The starting design is a 70-residue minibinder of four helices, set against a homing endonuclease LAGLIDADG domain-containing protein, possibly a single domain of it. All structures and binding outcomes here are computed predictions, not measurements.

Target sequence: MKISMDDSRFSSISGLLEFVKGSIKFEIKLEGIQDKYDLIKETIKKFKYQKLSRKDKHIVRLYLKKLTSYKKAQLNRLISKAIDKKLEHKIYERKNPHQVYTSADIKLLEQTDALHRRLNRFATKEILRREAEVFGKSKYQHIAGVSSSHIDNLRKSKIYRQF

Starting binder: SREEMLRRMMRAFLYVGLIKPSIALKLKKQFLEMAEERGLDVERFREVIEEFERYGESEAGIRYLLEKYQ

In silico complex, binder last:
Amino acid sequence: MKISMDDSRFSSISGLLEFVKGSIKFEIKLEGIQDKYDLIKETIKKFKYQKLSRKDKHIVRLYLKKLTSYKKAQLNRLISKAIDKKLEHKIYERKNPHQVYTSADIKLLEQTDALHRRLNRFATKEILRREAEVFGKSKYQHIAGVSSSHIDNLRKSKIYRQF
Amino acid sequence: SREEMLRRMMRAFLYVGLIKPSIALKLKKQFLEMAEERGLDVERFREVIEEFERYGESEAGIRYLLEKYQ
């Protein structure tokens, strides 16, 4: 048994267990199948699940079960698929993957960044999505579909920097 | 203690972010509601979330926050 380890890796597993214990009477759950699959895939990858001790694998499974609400058998099947890189949830999503954003769209991004002091691209994507989908602001409808990586590109554009 | 529980929940939020930042952000409201229900310092939790929204796009940033909120 290793007792001397990378502190951050060790703390990460204990942090998962602490979250599970601290949330036992409270419901936190992902609502989308894609988000559940993404959580499983990223967790397996980041913790190198296959190399974990039996005890640590169990902690990871408790964490995933808590957030995904999958039962033990289903979760184990999904974990196996994630290890084999076969865990996919295919939804038709169309689509503007080659979307050309107008100067008005880029201005809305810049205004959002100015208001929030330029949050990271993931937080900014969520804010833009909520402006259109939760708050019903129609002028955000186009920019609300932007990917987080595309936000990085738009922030570097000449049009963005004019503002 | 409430302080220890708050610390563990803040770190748990950051660990979700370390796995995938967009998932942590989708859970933001639920984390805040959980802290409020337990009578924890919600404003301090908001502070951690704000730092995550600013610095948490990289593993290095998230690990810095985990170290800060030991």
């Amino acid at each position: 048994m290793k007792i001397s380890m990378d502190d951050s890796r060790f703390s990460s597993i204990s942090g998962l267990l602490e979250f599970v214990k601290g949330s036992i009477k409270f419901e936190i759950k992902l609502e989308g199948i894609q988000d559940k699959y993404d959580l499983i895939k990223e967790t397996i990858k980041k913790f190198k699940y296959q190399k974990l001790s039996r005890k640590d694998k169990h902690i990871v499974r408790l964490y995933l079960k808590k957030l995904t609400s999958y039962k033990k058998a289903q979760l184990n099947r999904l974990i196996s698929k994630a290890i084999d890189k076969k865990l996919e949830h295919k939804i038709y999503e169309r689509k503007n993957p080659h979307q050309v954003y107008t100067s008005a769209d880029i201005k809305l991004l810049e205004q959002t960044d100015a208001l929030h002091r330029r949050l990271n691209r993931f937080a900014t994507k969520e804010i833009l999505r909520r402006e259109a989908e939760v708050f019903g602001k129609s002028k955000y409808q186009h920019i609300a579909g932007v990917s987080s990586s595309h936000i990085d590109n738009l922030r570097k554009s000449k049009i963005y920097r004019q503002f | 203690s409430r302080e220890e529980m708050l610390r563990r929940m803040m770190r748990a939020f950051l660990y979700v972010g370390l796995i995938k930042p967009s998932i942590a952000l989708k859970l933001k409201k639920q984390f805040l509601e959980m802290a409020e229900e337990r009578g924890l310092d919600v404003e301090r939790f908001r502070e951690v979330i704000e730092e995550f929204e600013r610095y948490g796009e990289s593993e290095a940033g998230i690990r810095y926050l985990l170290e800060k909120y030991q």

On binder helix 1, Ala12 rests against target Phe19, Tyr15 against target Gly15, and Ile19 against target Phe47 and Tyr63. Helix 2 lays Ile23, Leu27, Phe31 and Met34 along the target's hydrophobic Phe26, Ile28, Leu30 and Leu39. Binder Lys26 forms a salt bridge with target Asp35, and binder Gln30 hydrogen-bonds to the backbone of target Lys29. Helix 3 lies near target Arg117 and Asn120, while Glu59 on helix 4 pairs with target Lys46. Every mutation is made in the binder, on the best design so far, called the incumbent.

Trial 1, I19N+Q30I, leaves predicted binding about the same. Binder Asn19 keeps target Phe47 and trades nonpolar contact with target Tyr63 for a hydrogen bond. Binder Ile30 makes the opposite trade, giving up the bond to target Lys29 to lean on Ile28. The two effects may be small or may cancel, and neither mutation is kept.

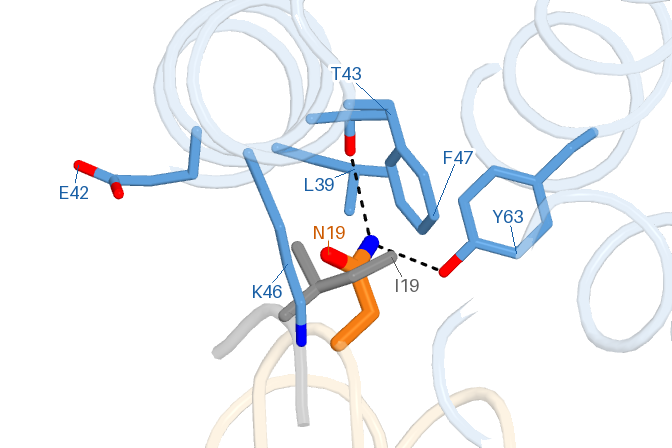
I19N near target Phe47 and Tyr63, with the old side chain gray, the new one orange and target residues blue. Throughout, dashed lines are the polar contacts of just the one model drawn; some don't hold up in repeat predictions, and the text doesn't count them.

In trial 2, R38S+R63L is computed to be neutral. On binder helix 2, Arg38 only grazes target Lys25, as serine does target Phe26. On helix 4, leucine loses Arg63's faint touch on target Ser8. Neither arginine appears to contribute much in this design, which remains the incumbent.

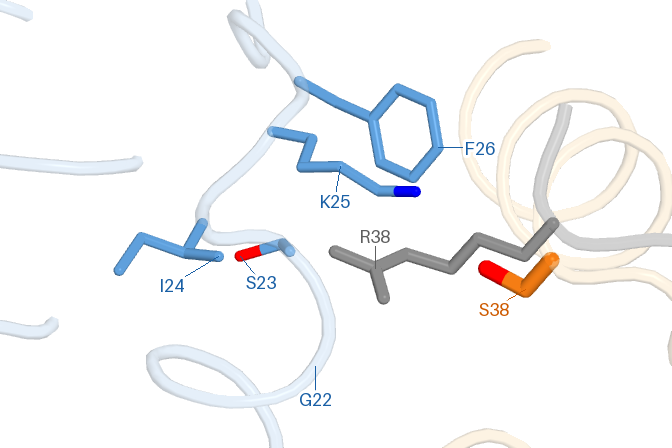
R38S beside target Lys25 and Phe26.

Trial 3, L25I+E53S, also brings no predicted change. On helix 2, Ile25 retains target Phe122 but not Ala123. On helix 3, Ser53 also loses target Ala123, while keeping some backbone hydrogen bonding with Asn120. Contact with target Ala123 therefore seems dispensable.

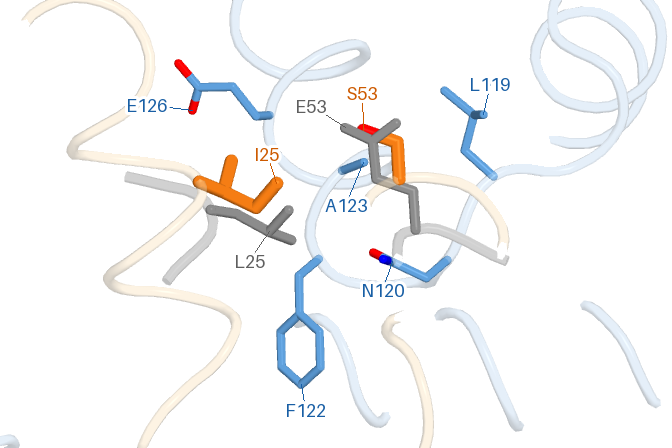
L25I+E53S with target Asn120, Phe122 and Ala123.

Trial 4, S22R+L27N, is a predicted loss. On helix 2, Arg22 gains a salt bridge to target Asp35, but binder Lys26 stops nestling against that residue. Binder Asn27 keeps target Ile28 and loses Leu30. Placing a polar amide on a hydrophobic patch is a plausible cost, though neither mutation is tested alone.

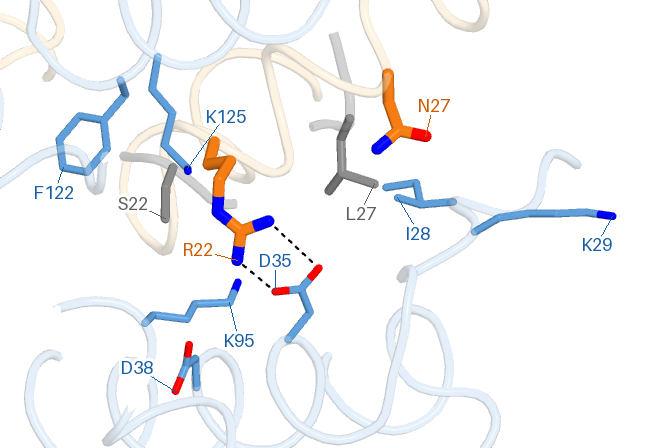
S22R+L27N with target Ile28, Asp35 and Phe122.

V16F+Q30M, in trial 5, is expected to hurt. In the incumbent, Val16 on helix 1 brushes target Tyr63 and binder Gln30 bonds to target Lys29. The mutant cannot be placed reliably on the target, so contacts cannot explain the result.

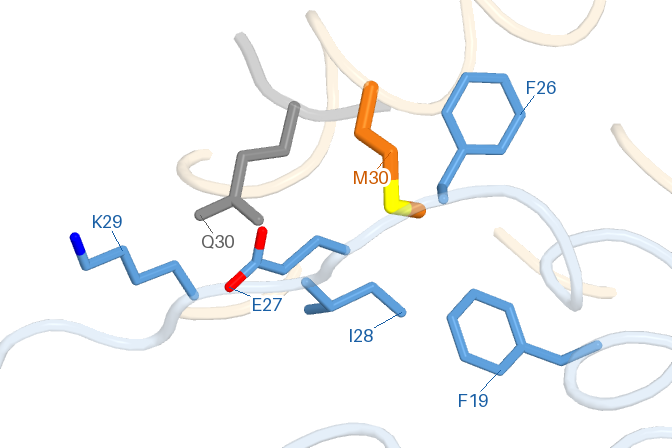
Q30M near target Glu27, Ile28 and Lys29.

Trial 6, M34Q, is computed to be favorable and becomes the incumbent. On helix 2, methionine lies against target Phe26 and Ile28. Glutamine lies against target Phe26 and Glu27 and hydrogen-bonds to the latter's backbone. An amide of similar reach may suit this target loop, where backbone groups are available beside hydrophobic side chains.

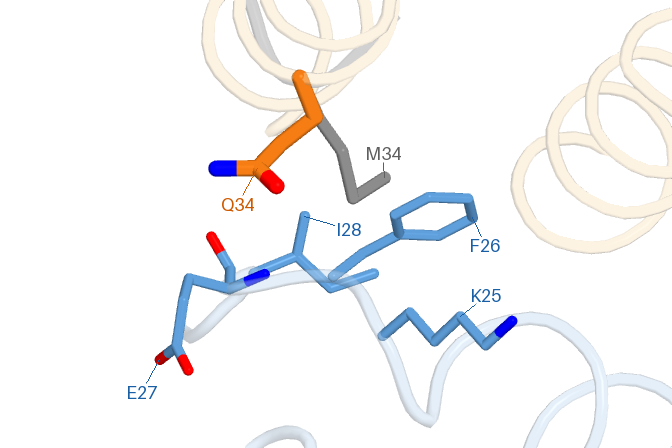
M34Q with target Phe26, Glu27 and Ile28, the old binder overlaid on the new pose.

Trial 7, Q30L, is computed to be unfavorable. Leucine touches target Ile28, but its side chain cannot make glutamine's hydrogen bond to the target Lys29 backbone. That bond seems worth more than the nonpolar contact in this incumbent. Isoleucine is tolerated here in trial 1, but in a binder carrying Asn19 and Met34.

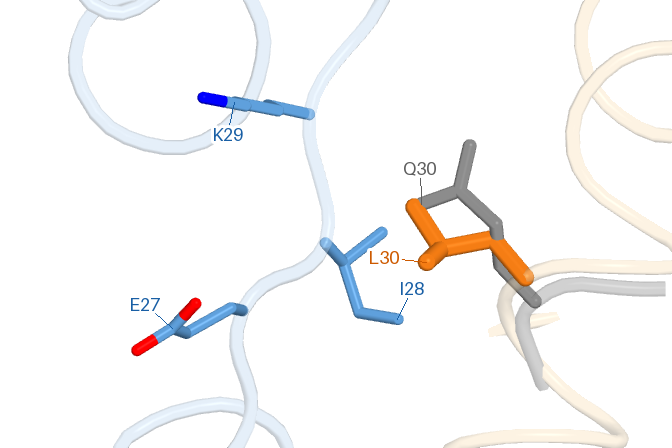
Q30L beside target Ile28 and Lys29.

In trial 8, Q30E+E57Q gives a predicted loss. Binder Glu30 likewise exchanges the bond to target Lys29 for contact with Ile28. Binder position 57, in a loop, has no lasting target contact before or after. New contacts elsewhere, including binder Glu67 with target Phe10, do not make up the difference.

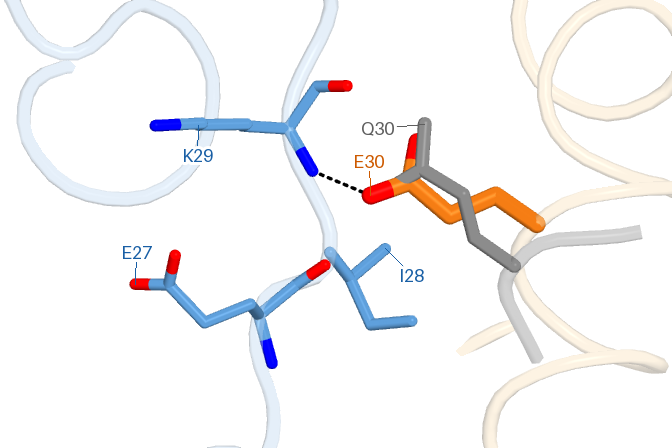
Q30E with target Glu27, Ile28 and Lys29.

Trial 9 takes Q30E alone, and it too is expected to hurt. The bond to target Lys29 again gives way to contact with Ile28, and binder Gln34 also loses its hold on target Glu27. Glutamate has nearly glutamine's shape but is charged and lacks a side-chain hydrogen donor, which suggests that the target backbone wants a donor here.

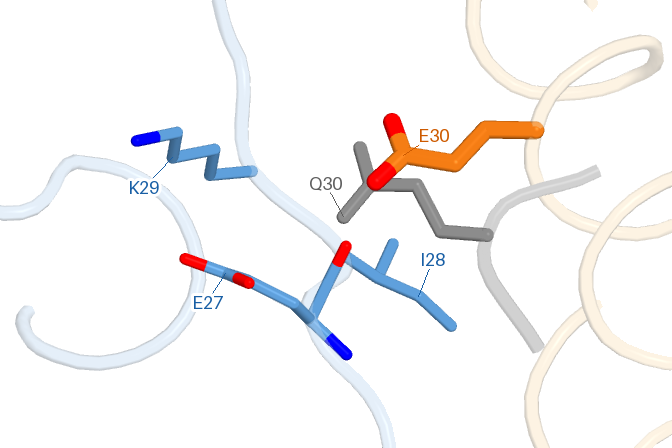
Q30E alongside the target loop from Glu27 to Lys29.

Trial 10, Q34K+R63Y, is predicted to make little difference. Binder Lys34 keeps target Phe26 but loses Glu27 and its backbone bond. Binder Arg63, which meets target Phe10 in this incumbent, gives way to a tyrosine that skims target Met5. Either new contacts elsewhere compensate or the bond from binder Gln34 is not essential.

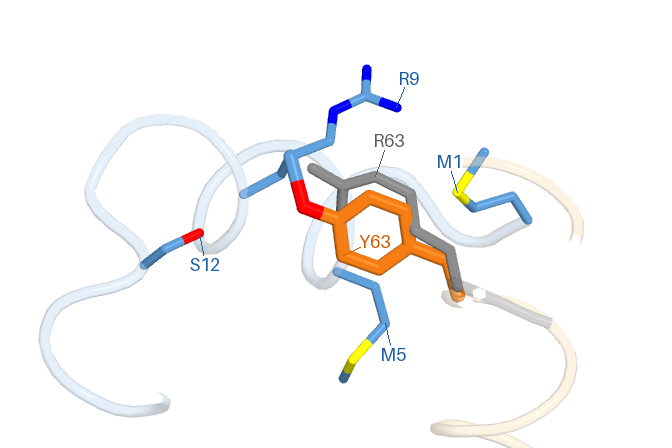
R63Y near target Met5 and Arg9, the old binder overlaid on the new pose.

Trial 11, M9F, brings a large predicted gain and is carried forward. At this helix 1 position, methionine reaches only target Phe26, whereas phenylalanine spans target Ser23, Phe26 and Ile28. Binder Leu40 also closes onto target Phe26. The broad, rigid ring probably fills out this hydrophobic cluster, enough to outweigh a lost salt bridge between binder Lys20 and target Asp38.

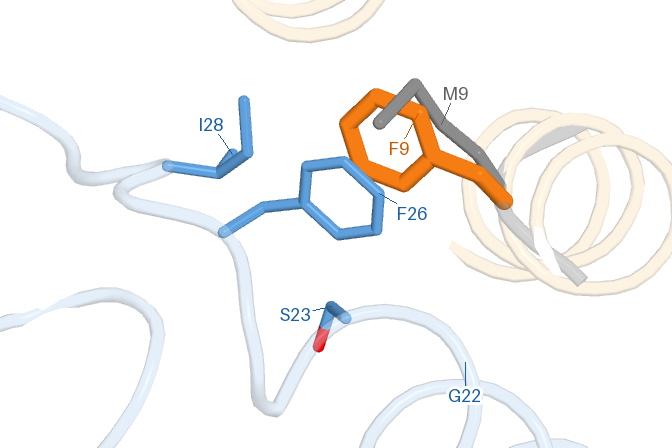
M9F with target Ser23, Phe26 and Ile28, the old binder overlaid on the new pose.

In trial 12, V16L is computed to be neutral and is not kept. Valine sits against target Phe19, while leucine only brushes target Leu39, Tyr63 and Leu67. Nearby changes may balance out: binder Ala12 gains target Phe26, for example, as binder Phe9 loses target Ile28.

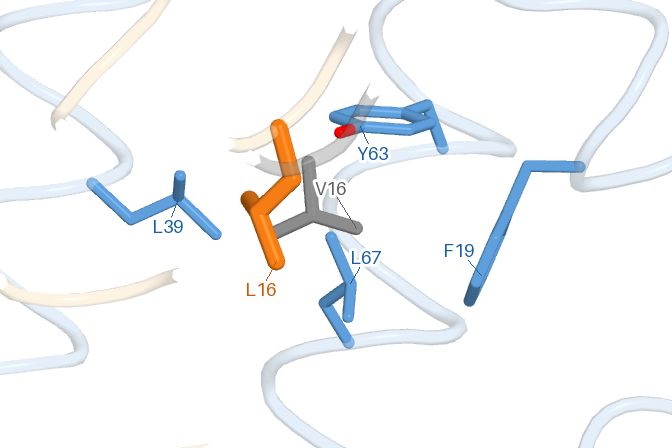
V16L among target Phe19, Leu39, Tyr63 and Leu67.

Trial 13, V16L+K20R, is expected to help and becomes the incumbent. The binder settles into a different position, with Leu16 against target Phe19 and Tyr63. In the loop after helix 1, Arg20 keeps lysine's contact with target Glu42 and adds a salt bridge, for which its flat guanidinium group is well suited. Since V16L alone is neutral, the gain appears to need arginine, either by itself or together with leucine.

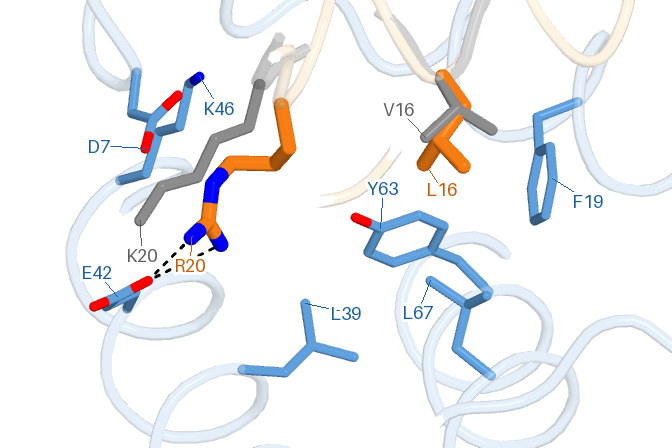
V16L+K20R with target Phe19, Glu42 and Tyr63, the old binder overlaid on the new pose.

Trial 14, A12L, is computed to be strongly unfavorable. Alanine on helix 1 fits against target Phe19, Gly22 and Ser23. Leucine adds target Phe26, but the binder moves: its Phe9 loses target Ser23 and Ile28, and its Tyr15 loses target Gly15. The larger side chain probably wedges apart two closely fitted helices.

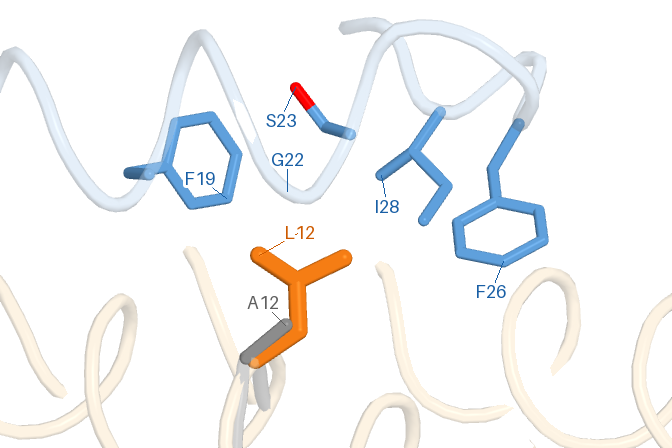
A12L facing target Phe19, Gly22 and Ser23, the old binder overlaid on the new pose.

A12V+I19V, in trial 15, is a large predicted loss. Binder Val12 swaps target Ser23 for Phe26. Binder Val19 keeps target Gly15 and Leu16 and gains Ser12, but loses Phe47 and a backbone hydrogen bond with Lys46. The binder again moves, pulling its Phe9 off target Ser23 and Ile28. This resemblance to trial 14 suggests crowding at position 12, although shortening Ile19 may also contribute.

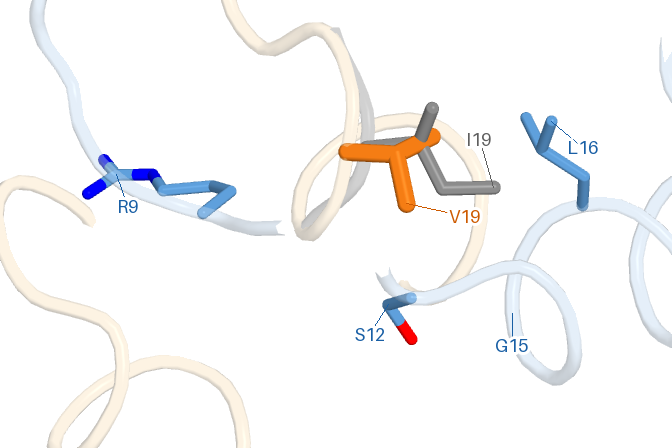
I19V near target Ser12, Gly15 and Leu16, the old binder overlaid on the new pose.

Trial 16, R8T+R20V, is expected to hurt badly. On helix 1, Arg8 hardly reaches target Gly22, whereas threonine hydrogen-bonds to target Glu18 and touches Ile24 and Phe26. Binder Val20 meets target Leu39 and Glu42 but cannot form the salt bridge. The binder is displaced, and its Phe9 again loses target Ser23 and Ile28. The missing charge pair is a plausible cause, but the mutations are not separated.

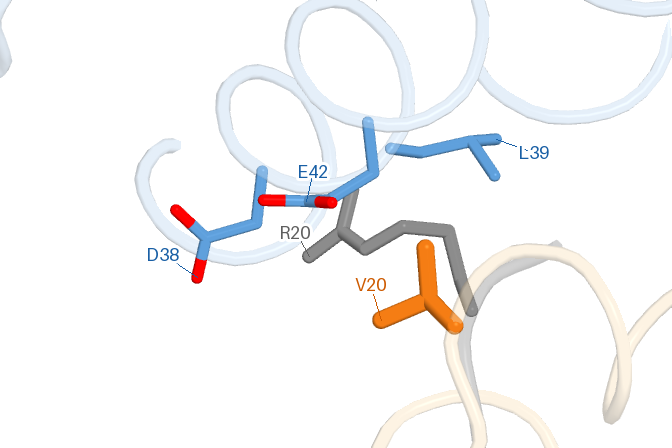
R20V with target Asp38, Leu39 and Glu42, the old binder overlaid on the new pose.

Trial 17, R8K, leaves the prediction essentially level, and the incumbent stays. Lysine preserves both the positive charge and the glancing contact with target Gly22. Binder Pro21 and Leu25 pick up target Phe122 without evident benefit.

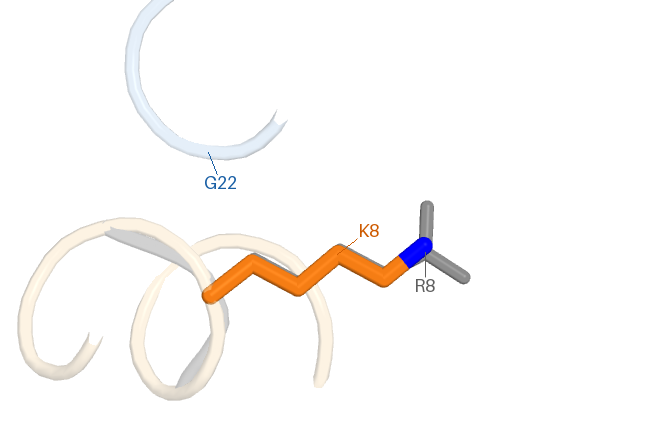
R8K beside target Gly22.

In trial 18, the reversion Q34M is computed to be neutral, so glutamine stays. Methionine still touches target Phe26 and Glu27 but lacks the backbone hydrogen bond. The advantage seen in trial 6 thus seems to depend on context, and may matter less now that helix 1 and its loop have changed.

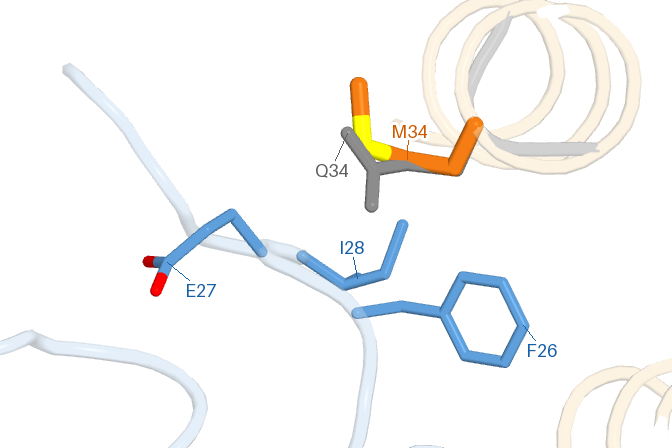
Q34M with target Phe26, Glu27 and Ile28.

Trial 19, E57V, yields neither a predicted gain nor a loss. In this binder loop, glutamate only skirts target Ser4 and Met5, and valine finds no consistent partner, as fits a peripheral position. Elsewhere, binder Ile19 exchanges target Gly15 for Tyr63.

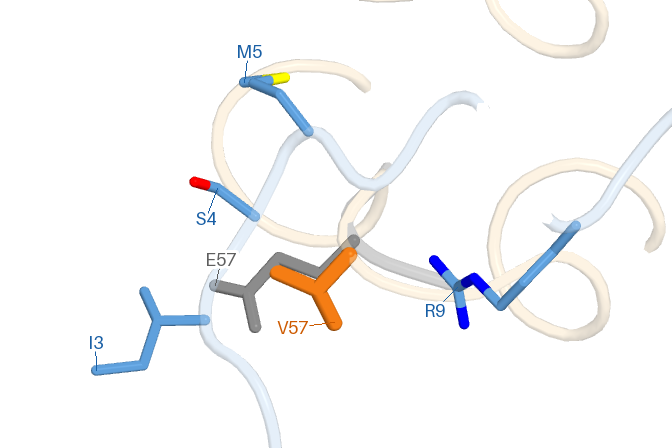
E57V near target Ser4 and Met5.

The best design overall carries M9F+V16L+K20R+M34Q. It is a large predicted gain over the start, and its interface is modelled with confidence.

Final binder: SREEMLRRFMRAFLYLGLIRPSIALKLKKQFLEQAEERGLDVERFREVIEEFERYGESEAGIRYLLEKYQ

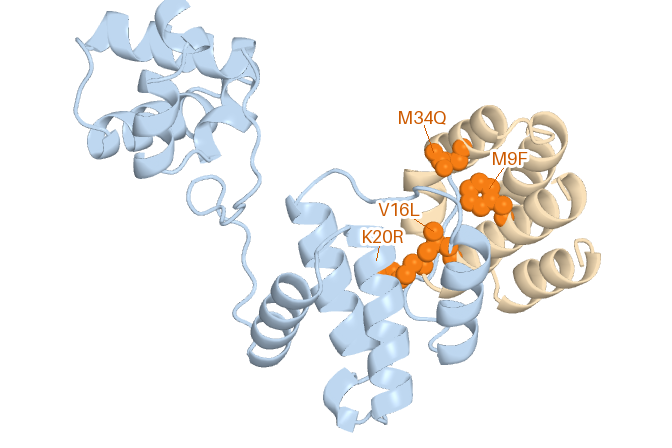
The whole final complex, with the target pale blue, the binder pale orange and the side chains of M9F+V16L+K20R+M34Q as orange spheres.

The predictions favor a binder that covers target Phe19 and the loop bearing Phe26, Ile28 and Leu30 with closely fitted hydrophobic side chains. On binder helix 1, that means an aromatic ring at position 9, a small alanine at 12 facing target Gly22 and Ser23, and aliphatic residues at 16 and 19 toward target Tyr63 and Phe47. On helix 2, Ile23, Leu27 and Phe31 continue the nonpolar surface. Around this core, the favored polar partners are binder Arg20 for target Glu42, in company with binder Leu16, and binder Gln30 for the target Lys29 backbone. Binder position 34 accepts glutamine or methionine in the final setting, while the changes tried at 38, 57 and 63 offer no evident gain.

The predictions argue against extra bulk at binder position 12 and against leucine or glutamate at 30. Less certainly, because they come with other mutations, asparagine at 27, phenylalanine at 16 and valine at 20 are also best avoided. New contacts are worth judging by what they displace: every large predicted loss here adds contacts while moving the binder and drawing its Phe9 away from target Ser23 and Ile28.